# Swaps in a nanobody against a Listeria DUF4352 protein

The target is a DUF4352 domain-containing protein from Listeria.

Target sequence: MSPEGFKVSNVAPILGGNVTNIYVNSDASFVKIFRNLTITINQVKAEKLTAPTKKAPASDPQSYLNGKNGYVVTLDVSIQNRSNKDVIYKANEISLMNASKSVGGSLDNFVPDAYKLVGSKKDPFVFAPHKTARGLVTFTMDEATYDSIKNNTKIGVLNPDDFDNTLKDKDDDIVVPYNIH

Starting nanobody, numbered sequentially along the chain: QVQLVESGGGLVQPGGSLRLSCAASGSTFILIKSGWYRQAPGKQRELVAHIRWGGSAKYADSVKGRFTISRDNAKNTVYLQMNSLKPEDTAVYYCNERHVDNSFTSPDDYKPIYSWGQGTQVTVSS

All structures here are computer models, and every effect on binding is predicted from them rather than measured.

## N102L/P107W/P112N

What happens when these three CDR3 positions change together? The variant is predicted to bind worse than the starting design, which stays the current lead. Binder N102 hydrogen-bonds to the backbone of target A99, which leucine's side chain cannot do. Binder P107 rests against target V176 and P177, while P112 has no lasting contact. The variant cannot be placed reliably, and no single swap can be blamed.

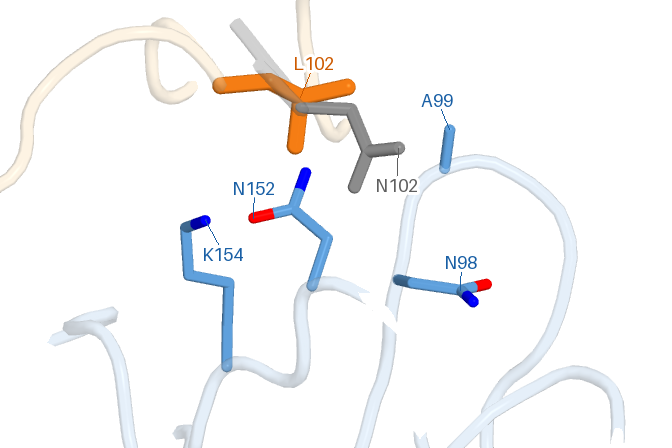
N102L near target N98, A99, N152 and K154, with the old side chain gray, the new one orange and target residues blue. Dashes in these pictures mark polar contacts in a single prediction; the text follows the consensus of the predictions, so the two can differ.

## S56D

How does an acid fare at this CDR2 position? Predicted affinity is lower. Binder S56 only grazes target E93, so aspartate might bring like charges together, but the model gives no dependable arrangement to confirm this.

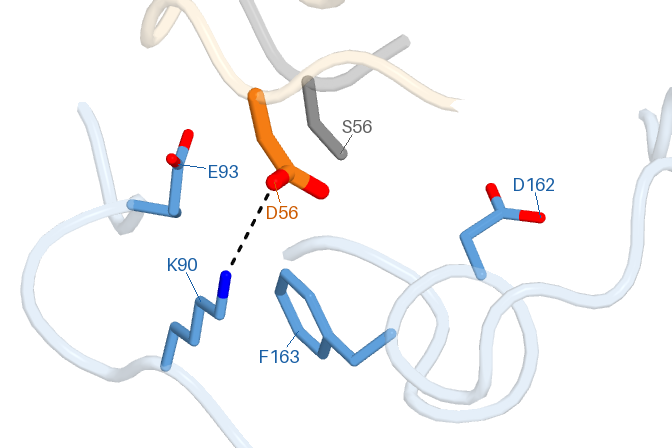
S56D with target K90, E93, D162 and F163.

## F104D

Can aspartate replace this CDR3 phenylalanine? The variant is predicted to bind worse. Binder F104 lies against target K154, V176 and P177, and its backbone hydrogen-bonds to K154. The new complex is uncertain, but a short, charged side chain probably suits this largely nonpolar patch poorly.

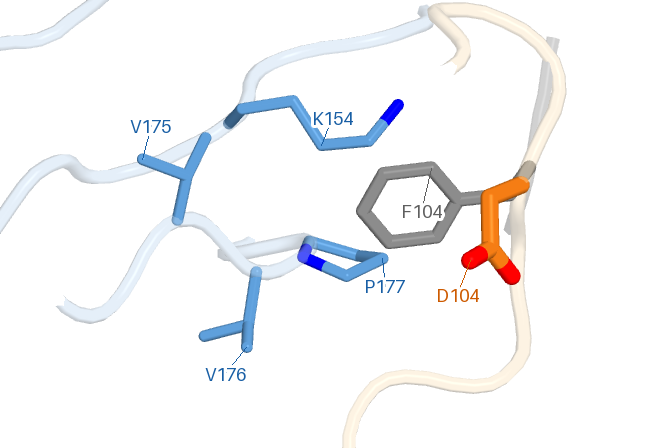
F104D with target K154, V175, V176 and P177.

## T28G

What does removing this CDR1 side chain do? Predicted affinity is higher, and the variant becomes the current lead. Threonine and glycine both just brush target A99, so local contacts do not explain the gain. Elsewhere, binder R98 gains a salt bridge to target D172 and binder Y110 a hydrogen bond to the backbone of target D173, while binder I30, K33 and Y37 lose contacts. Glycine may let the loops settle differently.

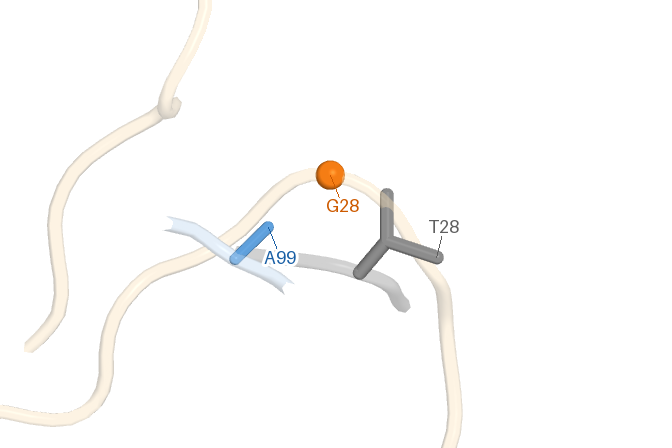
T28G beside target A99.

## W53Y

Will one aromatic residue do for another in CDR2? Predicted affinity is much lower. Binder W53 nestles among target S95, M97, G156, V157, L158, D173 and V175, hydrogen-bonding to S95 and the backbone of E93. Tyrosine yields no trustworthy placement, perhaps because its smaller ring cannot cover the same surface.

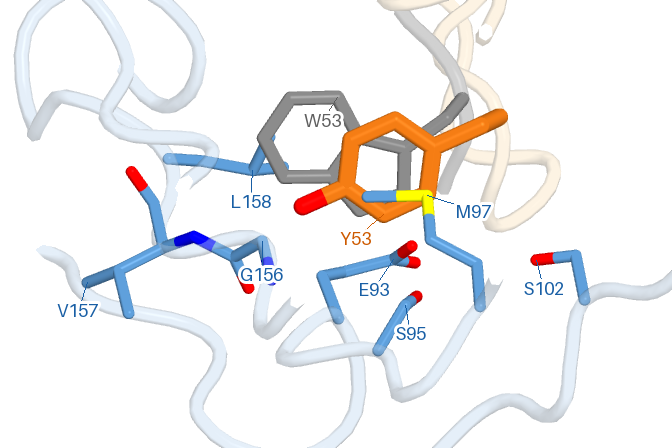
W53Y with target E93, S95, M97, G156, V157 and L158.

## G55S/N102L/Y110N

How does this combination across CDR2 and CDR3 fare? It is predicted to bind much worse than the current lead. Binder G55 has no stable contact, but N102 hydrogen-bonds to the backbone of target A99. Binder Y110 leans on target V175 and bonds to the backbone of D173. Losing the amide or the ring could matter, but the complex is unresolved and the effects cannot be separated.

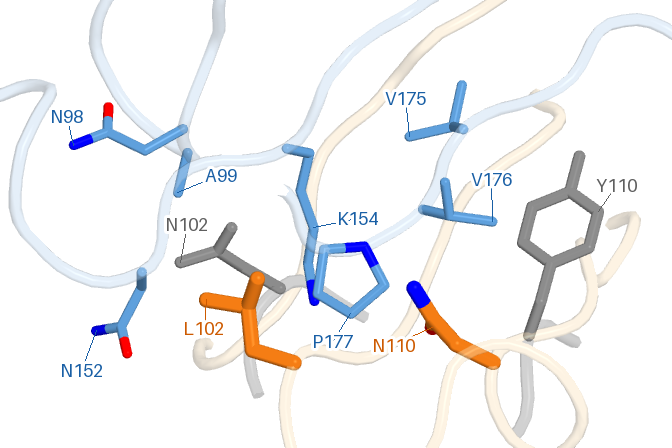
N102L and Y110N with target N98, A99, N152, K154, V175, V176 and P177.

## N102S

Is a smaller polar residue enough here? Predicted affinity is lower. Serine still touches target A99 and keeps the backbone bond to K154, but loses asparagine's contact with N98 and the hydrogen bonds to A99 and N152. Binder W53 also slips away from target E93, G156 and V157. Serine seems too short to hold the same network.

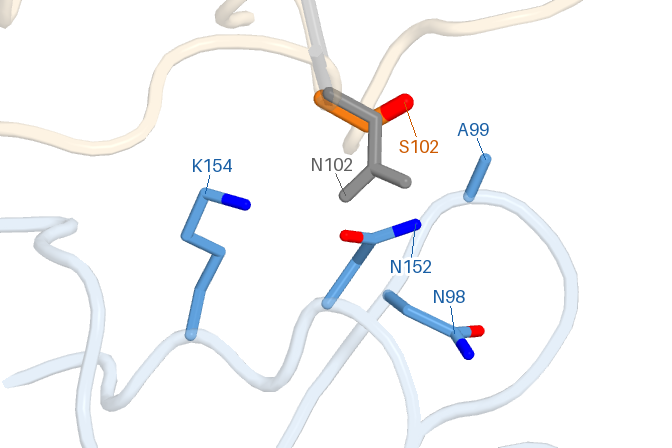
N102S with target N98, A99, N152 and K154.

## R52V

What follows from trading this CDR2 arginine for valine? The variant is predicted to bind much better and takes over as the current lead, with T28G retained. Binder R52 forms salt bridges with target D162 and D173. Valine gives these up but still touches L158 and D162, and binder K33 now pairs with target D173. A compact hydrophobic residue plausibly fits beside target L158 while leaving the acids to the lysine.

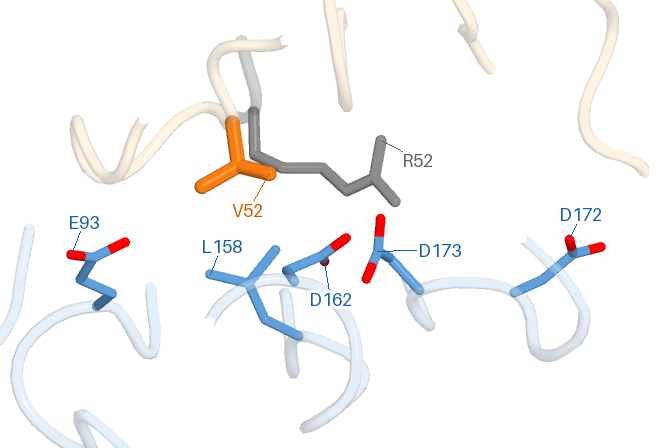
R52V with target L158, D162 and D173.

## N102Y

What about an aromatic ring at this position? Predicted affinity is far lower. Like asparagine, tyrosine touches target N98 and A99 and bonds through its backbone to K154. It adds a hydrogen bond to the backbone of N152 and lies against K154, but loses the side-chain bond to that lysine. These contacts hardly explain so large a drop, though the ring may be too bulky.

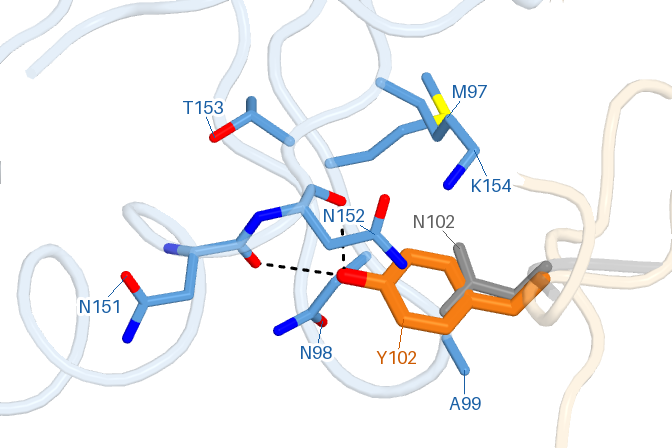
N102Y with target N98, A99, N152 and K154.

## K33N

Can a neutral amide stand in for this CDR1 lysine? The variant is predicted to bind far worse. In the current lead, binder K33 forms salt bridges with target D162, D169 and D173. Asparagine lacks both the charge and the reach, a likely cause, although its complex cannot be modelled with confidence.

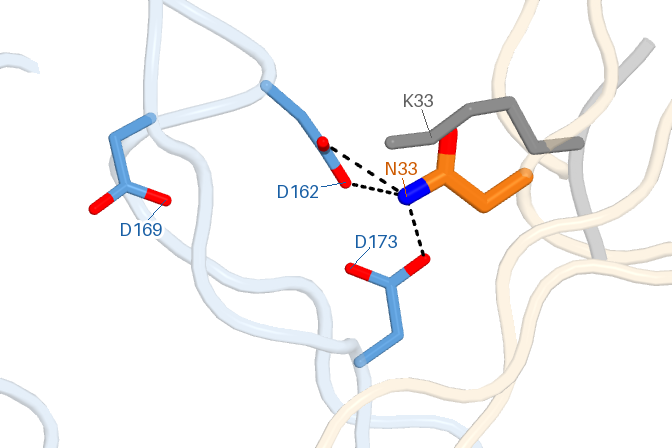
K33N with target D162, D169 and D173.

## F104S

How does serine compare with this phenylalanine? Predicted affinity is lower. The backbone bond to target K154 survives, but the ring's contacts with K154, V176 and P177 vanish. Binder N102, P107 and Y110 also lose contacts. Together with F104D, this suggests that the site needs a sizeable nonpolar side chain.

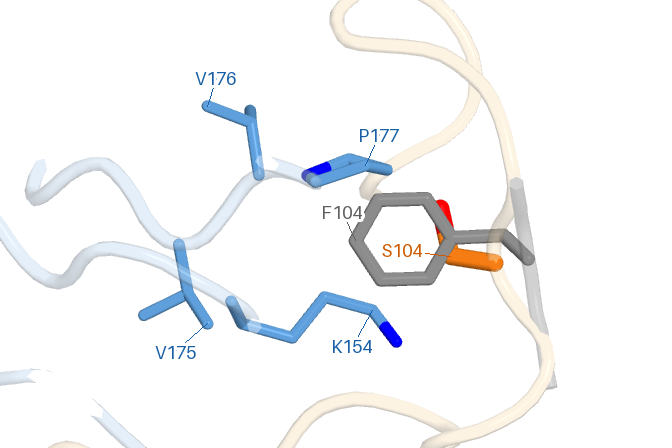
F104S with target K154, V175, V176 and P177.

## I30Q

What does glutamine do at this CDR1 position? The variant is predicted to bind much worse. Binder I30 sits against target M97, N98 and K154. No reliable complex emerges with glutamine, whose polar tip may be a poor substitute for a compact hydrocarbon beside the methionine.

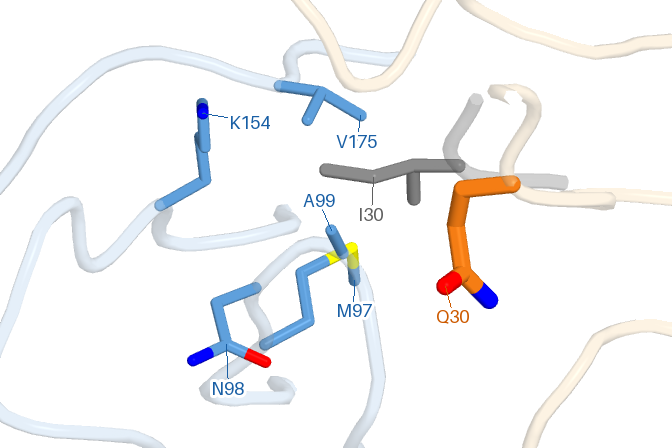
I30Q with target M97, N98, A99, K154 and V175.

## R98G

What happens without this CDR3 arginine? Predicted affinity is lower. Binder R98 forms salt bridges with target D169, D172 and D173, whereas glycine keeps no consistent contact. Binder F104 picks up target V175, but binder K58 no longer rests against target D162. The acidic loop appears to favor a positive partner here.

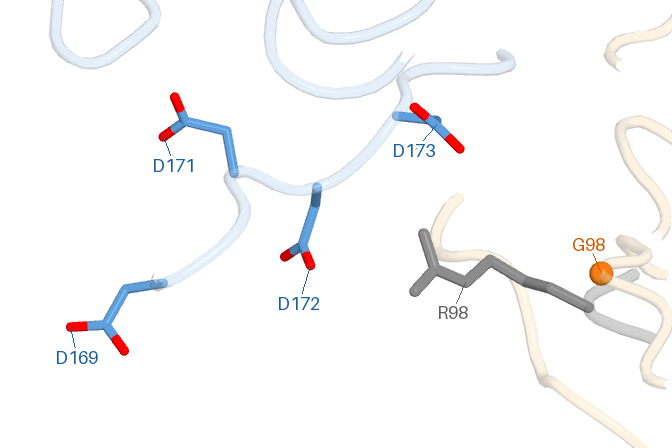
R98G with target D169, D171, D172 and D173.

## G54T

What does adding a side chain at this CDR2 position do? The variant is predicted to bind better and becomes the current lead, carrying T28G and R52V. Glycine scarcely reaches target E93, while threonine hydrogen-bonds to it and nestles against E93 and L158. Its hydroxyl and methyl groups seem well matched to an acid beside a leucine. Other contacts shift too, including a new bond from binder Y114 to target D172.

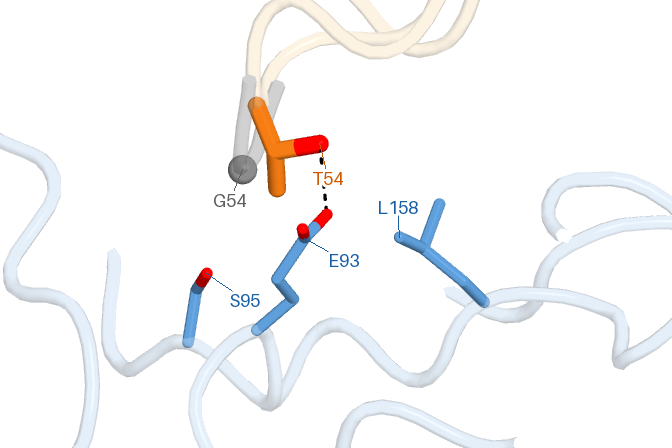
G54T with target E93, S95 and L158.

## S56D/N102D/F104M

How do these swaps fare together? Predicted affinity is higher, and all three join the current lead. Binder D56 trades serine's hydrogen bond to target E93 for a salt bridge with K90, though it sits near E93's like charge. Binder D102 keeps asparagine's contacts, adding a salt bridge to target K154 and another hydrogen bond to N152. Binder M104 retains target K154 and P177 but loses V176, which binder P107 regains.

Aspartate at 102 preserves asparagine's size, and methionine at 104 remains large and nonpolar, consistent with the earlier variants. Still, no swap can be credited individually. S56D alone lowered predicted affinity in an earlier design, so it may depend on its neighbors or be a cost that the others offset.

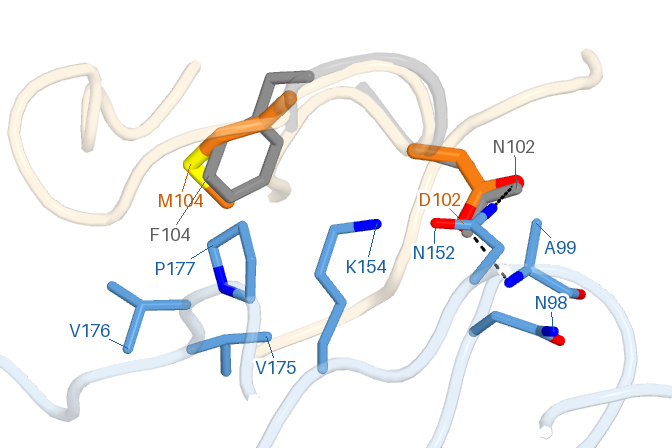
N102D and F104M with target N98, A99, N152, K154, V176 and P177.

## I30Y

How does tyrosine compare with this isoleucine? The variant is predicted to bind far worse, so the current lead stands. Tyrosine keeps target M97, N98, A99 and K154 and adds hydrogen bonds to K154 and the backbone of A99, but loses V175. Binder V100 also loses target V175, and binder D102 loses bonds to target A99 and N152. The ring may crowd CDR3. As with I30Q, the site seems to prefer a compact nonpolar residue.

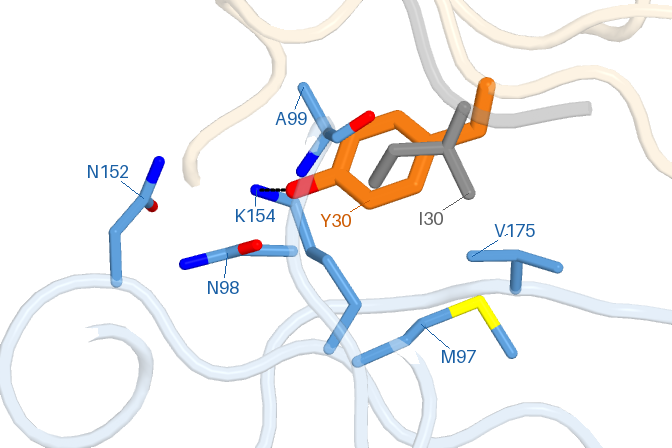
I30Y with target M97, N98, A99, N152, K154 and V175.

## The resulting design

The best design carries T28G/R52V/G54T/S56D/N102D/F104M. Its interface is modelled with confidence, and it is predicted to bind much better than the starting nanobody.

Final sequence: QVQLVESGGGLVQPGGSLRLSCAASGSGFILIKSGWYRQAPGKQRELVAHIVWTGDAKYADSVKGRFTISRDNAKNTVYLQMNSLKPEDTAVYYCNERHVDDSMTSPDDYKPIYSWGQGTQVTVSS

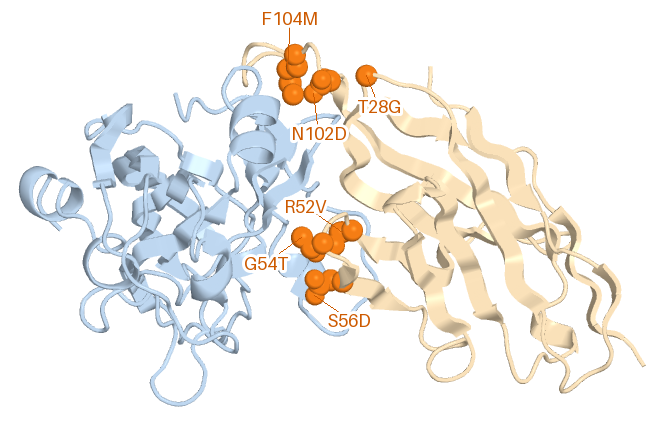
The whole final complex, with the target pale blue, the binder pale orange and side chains that differ from the start as orange spheres.

## What this target wants from a binder

Against the target's strands around M97, L158 and V175 to P177, the predictions favor nonpolar residues of the appropriate size. These are tryptophan at binder position 53, isoleucine at 30, valine at 52, and phenylalanine or possibly methionine at 104.

The target's acidic stretch from D162 to D173 favors well-placed positive charges, supplied by binder K33 and R98. Binder K58 and Y110 also contact this region, though neither was changed on its own. Positive charge is not favored everywhere, since valine does much better than arginine at 52.

At binder position 102, the predictions favor asparagine or, in combination, aspartate, facing target A99, N152 and K154. Threonine at 54 suits target E93 and L158, and glycine is favored at 28 for unclear reasons. Aspartate at 56 has support only alongside other swaps.

The predictions argue against shrinking binder W53, removing the charge of K33 or R98, small polar residues at 104, glutamine or tyrosine at 30, and serine or tyrosine at 102. A new hydrogen bond is no assurance of higher predicted affinity when it comes at the expense of neighboring contacts.